A phenylalanine on an exposed strand sits at the centre of this site on the bacterial large ribosomal subunit protein uL23. Around its aromatic ring lie a few aliphatic side chains and a broad rim of lysines and arginines.

The target sequence is: MDPYSIIINPVVTEKSTLLQEKGKYTFDVYKSSSKTDIIRAVENVFDVKVDSVNTFNIKGKTRRVGRNLAKRPDKKRAIVTLKSGESIQLFEGT

The starting design, a minibinder of 91 residues, is: GEEYVYEKFAFVIEMVGDELGGSFDLSVDGDYLFIKFTNKKNGNTAYLKFREDIDEENDKVDFKLIKKKVESKEDKEVIEEFANRFIELMQ

The two are predicted to dock like this:
Amino acid sequence: MDPYSIIINPVVTEKSTLLQEKGKYTFDVYKSSSKTDIIRAVENVFDVKVDSVNTFNIKGKTRRVGRNLAKRPDKKRAIVTLKSGESIQLFEGT
Amino acid sequence: GEEYVYEKFAFVIEMVGDELGGSFDLSVDGDYLFIKFTNKKNGNTAYLKFREDIDEENDKVDFKLIKKKVESKEDKEVIEEFANRFIELMQ
């Protein structure tokens, strides 16, 4: 699978920024991605070595809206831990 | 909101996971939280199922462990420690 197709966007929040200090980077990824797909994508896109990946599958909740049911989209996130001495510059500074 | 709670999950799992030497995969479906732990040393897995209890009046979320399945006896203590730490830290 094309690495650029697996990684949707970086996730930069207060907590994810704290994790960056520990070499951990958070991305929204396609829900069908495996840990292996994510590792390859991150290593290829950012030219880094990955130590481990944790994944978070979030199924959208179904809610009633009038007479209909509405479902939020499913989401998948990955937190990638880089090997010591590796870093990724995300959208910081401006 | 729902996004804030999942960020807290991720933060707790990253901190506890580093201490316990494993990787985690989390799935949320309805009021249930499923966590798969994979021990990096032996590749064995364990599964935890929590029920999310939301107290909207106090803006609190509690988790009760309702099921665990551990493939390896050597992982029993690690998984119990994770579950206890997870519940405590999510308070």
């Amino acid at each position: 699978m094309d690495p650029y197709s697996i990684i949707i966007n970086p996730v930069v929040t207060e907590k994810s920024t704290l994790l960056q200090e520990k070499g951990k980077y958070t991305f929204d990824v396609y829900k069908s991605s495996s840990k292996t797909d994510i590792i390859r994508a991150v290593e290829n896109v950012f030219d880094v070595k990955v130590d481990s990946v944790n994944t978070f599958n979030i199924k959208g909740k179904t809610r009633r809206v009038g007479r209909n049911l509405a479902k939020r989209p499913d989401k998948k996130r990955a937190i990638v831990t880089l090997k010591s001495g590796e870093s990724i510059q995300l959208f910081e500074g401006t | 909101g729902e996004e804030y709670v999942y960020e807290k999950f991720a933060f707790v799992i990253e901190m506890v996971g580093d201490e316990l030497g494993g990787s985690f995969d989390l799935s949320v479906d309805g009021d249930y939280l499923f966590i798969k732990f994979t021990n990096k040393k032996n590749g064995n897995t364990a599964y935890l199922k929590f029920r999310e209890d939301i107290d909207e009046e106090n803006d609190k979320v509690d988790f009760k462990l309702i099921k665990k399945k551990v493939e390896s006896k050597e992982d029993k203590e690690v998984i119990e420690e994770f579950a206890n730490r997870f519940i405590e830290l999510m308070q």

Every complex described here is a computed model, and every outcome is a prediction rather than a measurement.

The binder approaches that phenylalanine, Phe56, with two elements. Its first strand pairs with the target's strand, making backbone hydrogen bonds from Leu26 and Val28 to target Thr55, Asn57 and Lys59. Its first helix lies alongside, resting Phe11 on target Lys15, Leu18 and Leu19 and presenting acidic side chains to the basic rim. Each design below makes one mutation in the binder and is compared with the parent sequence, meaning the best design so far.

The first design, G30D, scores level with the parent sequence. Gly30 lies in a binder loop and only grazes target Lys61, and aspartate does the same despite its complementary charge. Binder Glu2 picks up a contact with that lysine, but glycine stays.

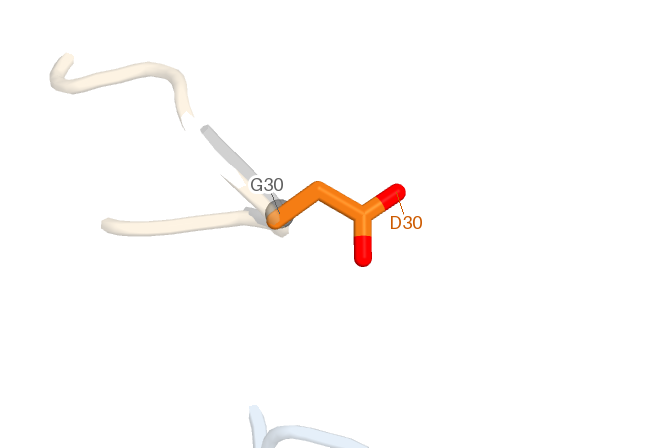
G30D is shown with the old side chain in gray and the new one in orange; target residues, blue in the close-ups, are too distant to be drawn here. Only one of the repeated predictions is pictured each time, with dashes for its possible hydrogen bonds; the text counts only contacts that most of the models share.

With F24W, in the first strand, the design scores above the parent sequence. Phe24 offers only a backbone hydrogen bond to target Asn54. Tryptophan keeps that bond and also lies against target Asn54, Thr55 and Ile79, so the larger ring probably covers surface that phenylalanine leaves open. Nearby, binder Val28 gains contact with target Phe56 as Ile13 loses it, and binder Glu14 leaves target Leu19. Trp24 is carried forward.

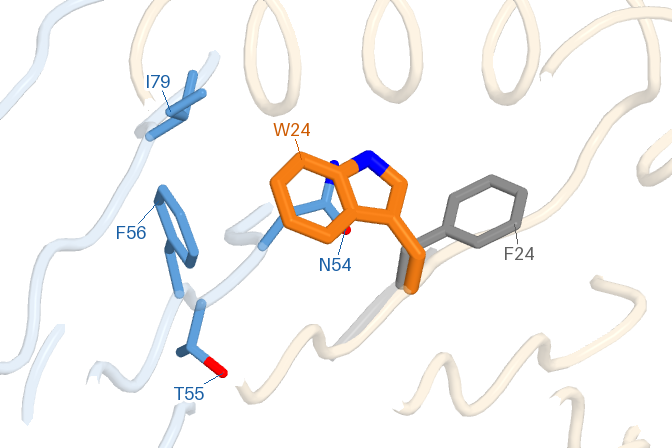
F24W is shown with target Asn54, Thr55, Phe56 and Ile79.

Further along the strand, V28I scores about the same as the parent sequence. Both β-branched residues touch target Phe56 and make backbone hydrogen bonds to Asn57 and Lys59. The extra carbon finds no new partner, and valine remains.

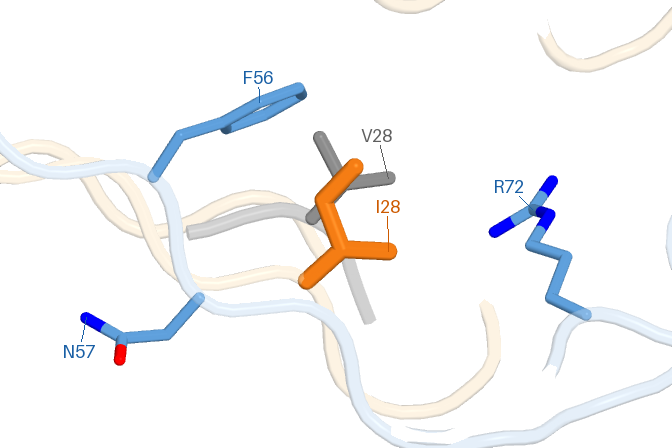
V28I appears beside target Phe56, Asn57 and Arg72.

The S27H design ties with the parent sequence. Ser27, in the same strand, just brushes target Asn57, and histidine adds only a glancing approach to Lys59. Neither engages the target firmly, and the mutation is set aside.

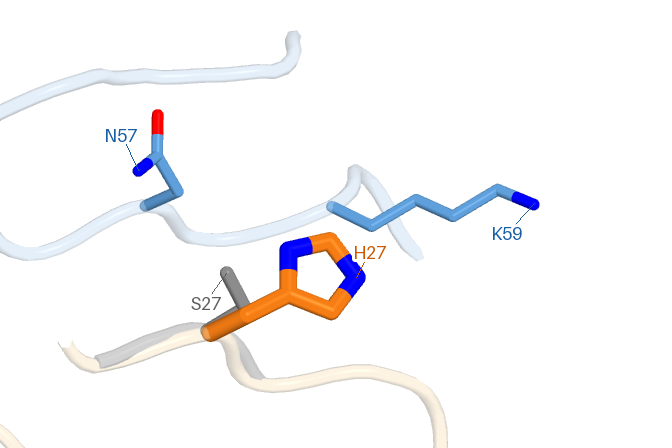
S27H is drawn with target Asn57 and Lys59.

D18N, in the first helix, scores below the parent sequence. Asp18 forms a salt bridge with target Lys24, whereas asparagine, similar in shape but neutral, makes only a hydrogen bond. The lost charge pairing is the likeliest cause, though other contacts shift too. Binder Glu7 loses its hydrogen bond to target Thr13, Met15 and Trp24 lose their packing against target Lys22 and Asn54 respectively, and Ser23 gains a hydrogen bond to target Lys35. Aspartate is retained.

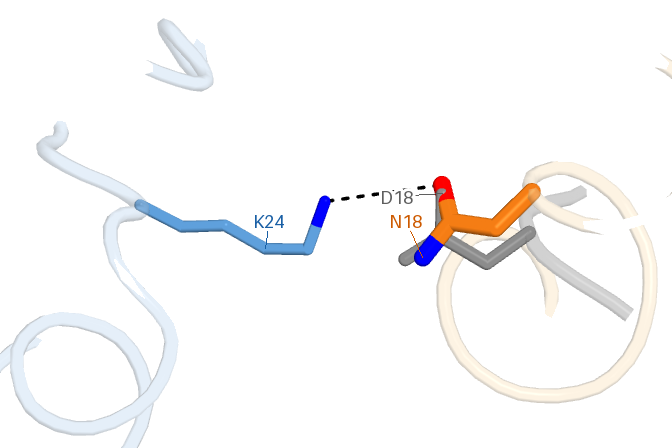
D18N is shown next to target Lys24.

Y4Q scores neither above nor below the parent sequence. Tyr4, early in the helix, skims target Lys15, while glutamine has no consistent target contact. The hydrogen bond from binder Glu7 to target Thr13 disappears here too, which suggests that its loss alone does not explain the D18N result. Tyrosine stays.

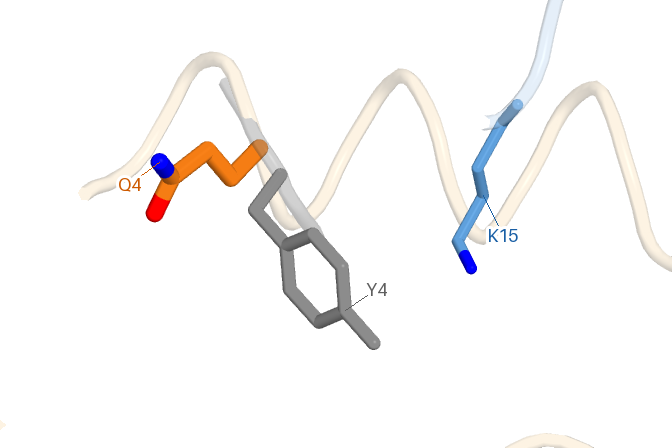
Y4Q appears with target Lys15.

The E2Q design scores on a par with the parent sequence. At the start of the helix, Glu2 forms salt bridges with target Lys61 and Arg72, and glutamine keeps only a faint contact with Lys61. Binder Glu7 again loses its bond to target Thr13. Exposed salt bridges often contribute little because water competes for both charges, and that may be the case here. Glu2 is kept.

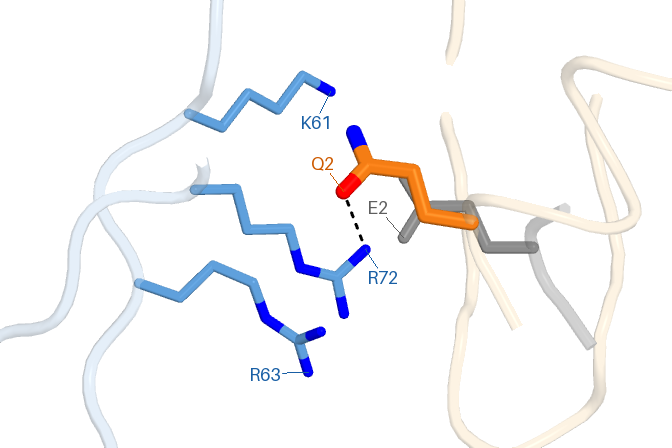
E2Q is drawn with target Lys61, Arg63 and Arg72.

L26A, in the middle of the first strand, scores far above the parent sequence. Leucine and alanine both make backbone hydrogen bonds to target Thr55 and Asn57, and both touch Phe56. The only other difference is that binder Ala10 loses its packing against that ring, so the contacts do not explain the gain. One plausible inference is that leucine crowds this spot and a methyl group lets the paired strands settle more comfortably. Ala26 joins Trp24 in the parent sequence.

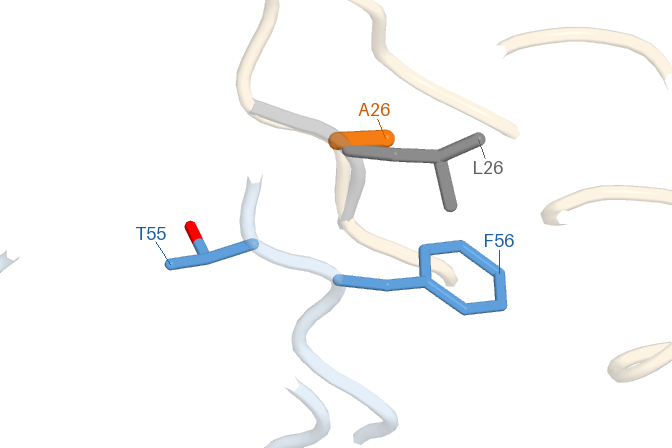
L26A is shown with target Thr55 and Phe56.

Back in the helix, E7Q scores level with the new parent sequence. Glu7 rests against target Thr13, and glutamine keeps that contact while adding a hydrogen bond. A surface hydrogen bond largely replaces one to water, which may be why it brings no advantage. The mutation is not kept.

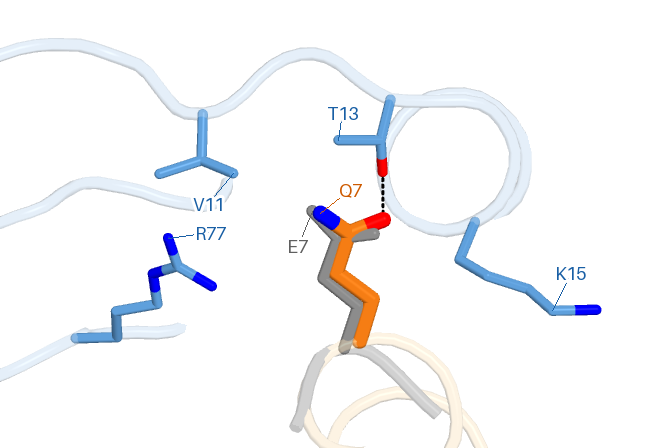
E7Q appears among target Val11, Thr13, Lys15 and Arg77.

S27V leaves the design scoring much as the parent sequence does. Where serine lightly touches target Phe56 and Asn57, valine packs against Asn57 and Lys59, and binder Ala10 regains contact with Phe56. Valine generally suits a strand, but neither that preference nor the added packing shows a benefit, so serine remains.

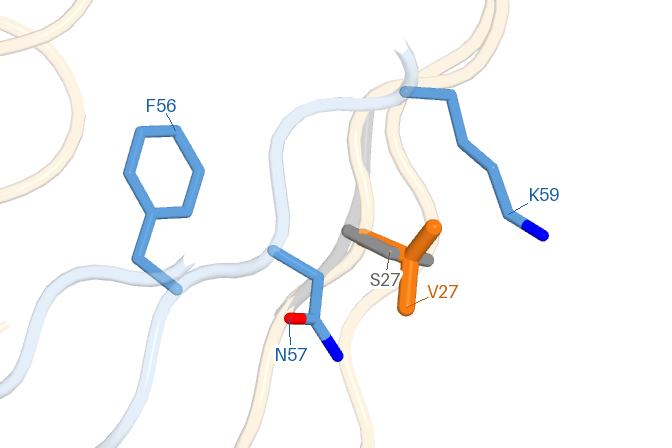
S27V is drawn beside target Phe56, Asn57 and Lys59.

The helix mutation M15L scores even with the parent sequence. Methionine and leucine each lie against target Lys22, whose long hydrocarbon stem can partner a nonpolar side chain. They appear interchangeable here, and Met15 stays.

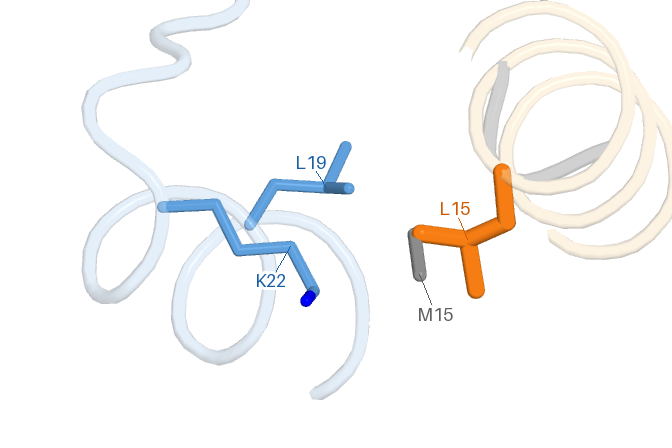
M15L is shown with target Leu19 and Lys22.

With A26Y, the design scores below the parent sequence. Tyrosine preserves the backbone bonds to target Thr55 and Asn57 and the contact with Phe56, but its surroundings rearrange. Binder Phe9 leaves target Phe56, and Trp24 loses both its backbone bond to target Lys35 and its packing against Asn54. New contacts from binder Glu14 to target Leu19 and Asn54, and from binder Ser23 to target Lys35, do not compensate. Since alanine scores above both leucine and tyrosine, limited room is a reasonable explanation. Ala26 is retained.

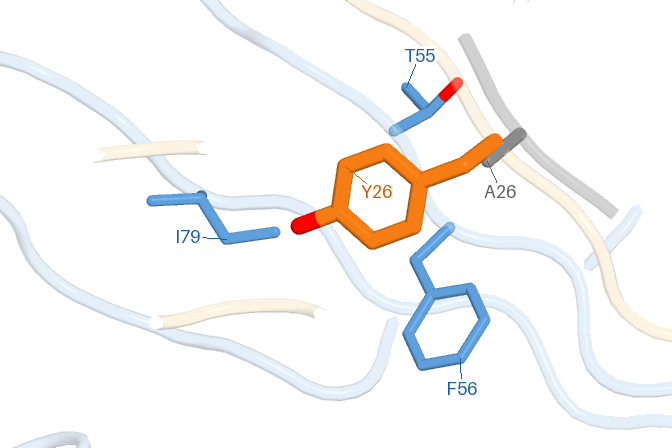
A26Y appears with target Thr55, Phe56 and Ile79.

S27L scores about the same as the parent sequence. Leucine turns serine's light touch on target Asn57 into a packing contact, and binder Asp29 gains a salt bridge to target Lys59. Serine stays, having now been matched by histidine, valine and leucine at this evidently tolerant strand position.

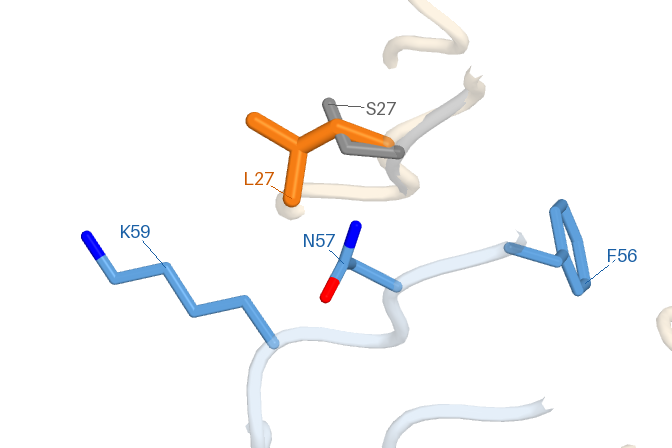
S27L is drawn with target Phe56, Asn57 and Lys59.

The E2Y design also ties with the parent sequence. In this parent's model, Glu2 forms salt bridges with target Arg63 and Arg72, and tyrosine packs against the same pair, as aromatic rings often do with arginine. Binder Asp31 gains a salt bridge to target Lys61, while Glu3 loses one to target Arg77 and Trp24 loses its backbone bond to target Lys35. Together with E2Q, this suggests that position 2 does not require a charge. Glutamate remains.

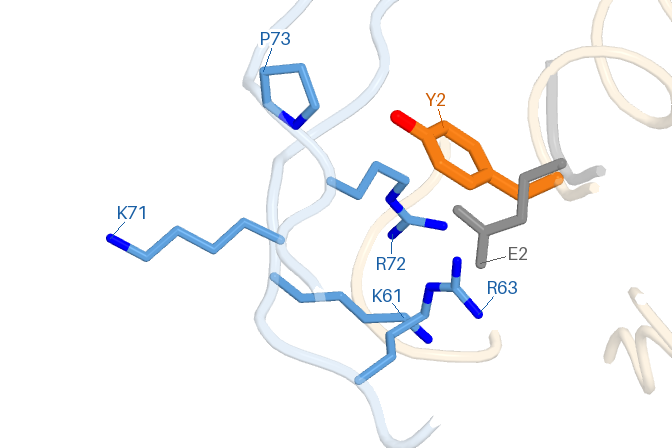
E2Y is shown among target Lys61, Arg63, Lys71, Arg72 and Pro73.

A10T scores on a level with the parent sequence. From the helix, Ala10 only just reaches target Phe56 and Ile79, whereas threonine packs against both. Binder Glu14 regains target Leu19, and Trp24 loses its backbone bond to target Lys35. There seems to be room for a slightly larger residue but no reward for filling it, and alanine is kept.

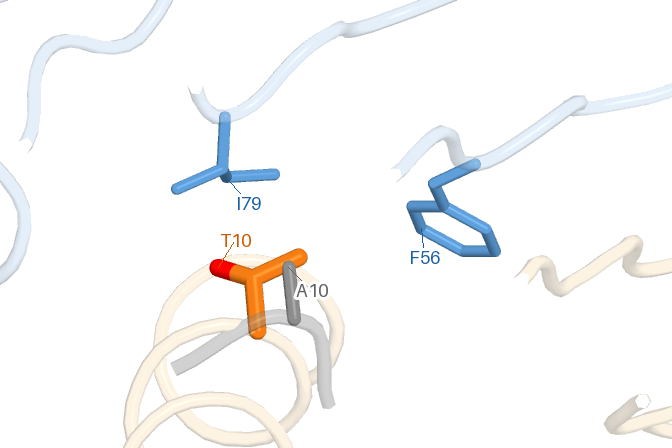
A10T appears beside target Phe56 and Ile79.

For E14Q, the design scores no differently from the parent sequence. Glutamine keeps this helix position's packing against target Lys24 and Ile79 and its hydrogen bond to Asn54, but gives up the salt bridge to Lys24. Binder Ala10 gains contact with target Phe56. Compare D18N, which removes a salt bridge to the same lysine and scores below its parent: Asp18 may be the more important charge partner, with position 14 serving through shape and hydrogen bonding. Glu14 stays.

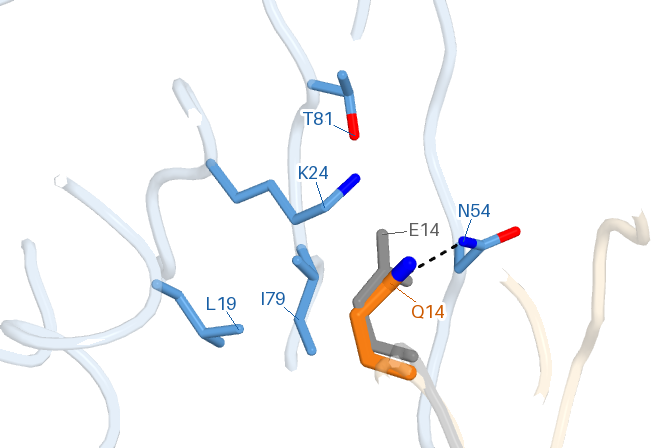
E14Q is drawn with target Leu19, Lys24, Asn54, Ile79 and Thr81.

F63I, in the binder's fourth strand, scores above the parent sequence. Neither phenylalanine nor isoleucine makes a lasting contact with the target, and the one addition at the interface is binder Lys8 packing against target Lys15. The contacts therefore offer little explanation. A smaller, β-branched residue might improve the binder's own packing and so adjust how the helix is presented. Ile63 is carried forward.

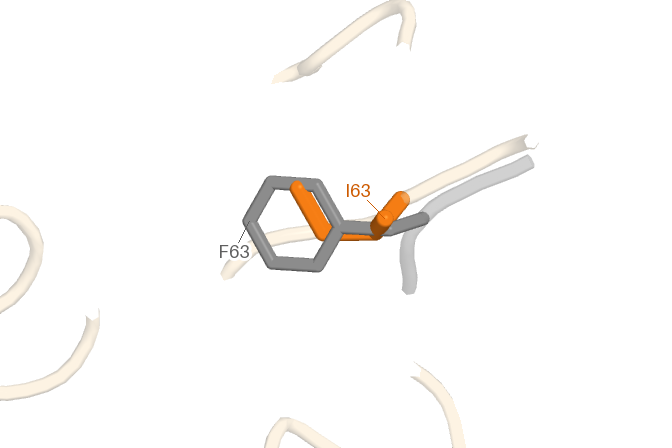
F63I is shown alone, with no target residue near enough to be drawn.

The F9M design scores level with this parent sequence. Methionine touches target Phe56 from the helix just as Phe9 does, and binder Ala10 and Leu33 also come into contact with that ring. A flexible nonpolar chain apparently serves as well as an aromatic one, and Phe9 remains.

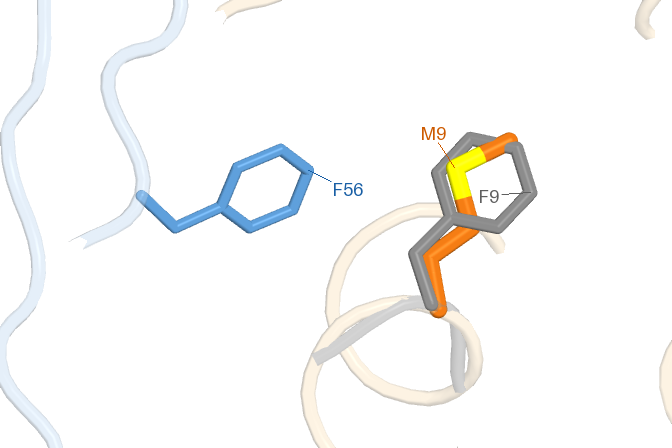
F9M appears next to target Phe56.

The best design overall carries F24W, L26A and F63I. It scores far above the starting design, and its interface is predicted with confidence.

Its sequence is: GEEYVYEKFAFVIEMVGDELGGSWDASVDGDYLFIKFTNKKNGNTAYLKFREDIDEENDKVDIKLIKKKVESKEDKEVIEEFANRFIELMQ

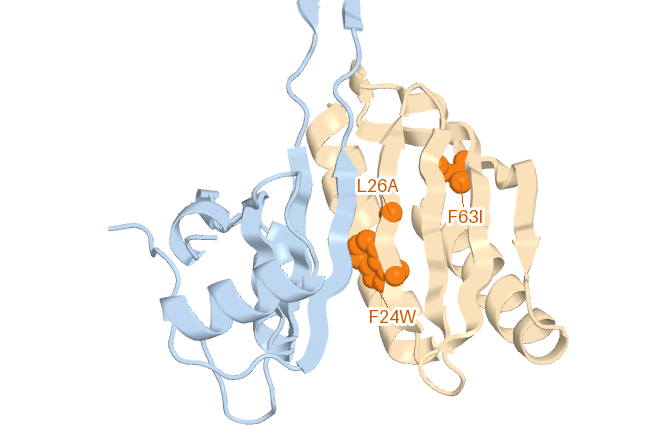
The whole final complex is shown with the target in pale blue, the binder in pale orange and the side chains that differ from the start as orange spheres.

For this target, the predictions favor a binder strand that pairs backbone to backbone with target Thr55, Asn57 and Lys59, beside a helix that helps cover Phe56. On the binder strand, they prefer a broad tryptophan ring at position 24, reaching target Asn54, Thr55 and Ile79, and a small alanine at position 26, with valine or isoleucine at 28. On the helix, they favor a negative charge at position 18, facing target Lys24, and accept either of the nonpolar residues tried at 9 and at 15. Behind the interface, isoleucine is preferred to phenylalanine at binder position 63. Binder Glu3, Tyr6, Phe11 and Asp25 contact the target in both the starting and final models, but their importance is untested.

The predictions argue against bulk at binder position 26 and against neutralizing Asp18. They are indifferent to the charges at positions 2, 7 and 14, removed one at a time, and to extra packing from positions 10 and 27. What they appear to favor most is the fit of each side chain's size to the space around target Phe56.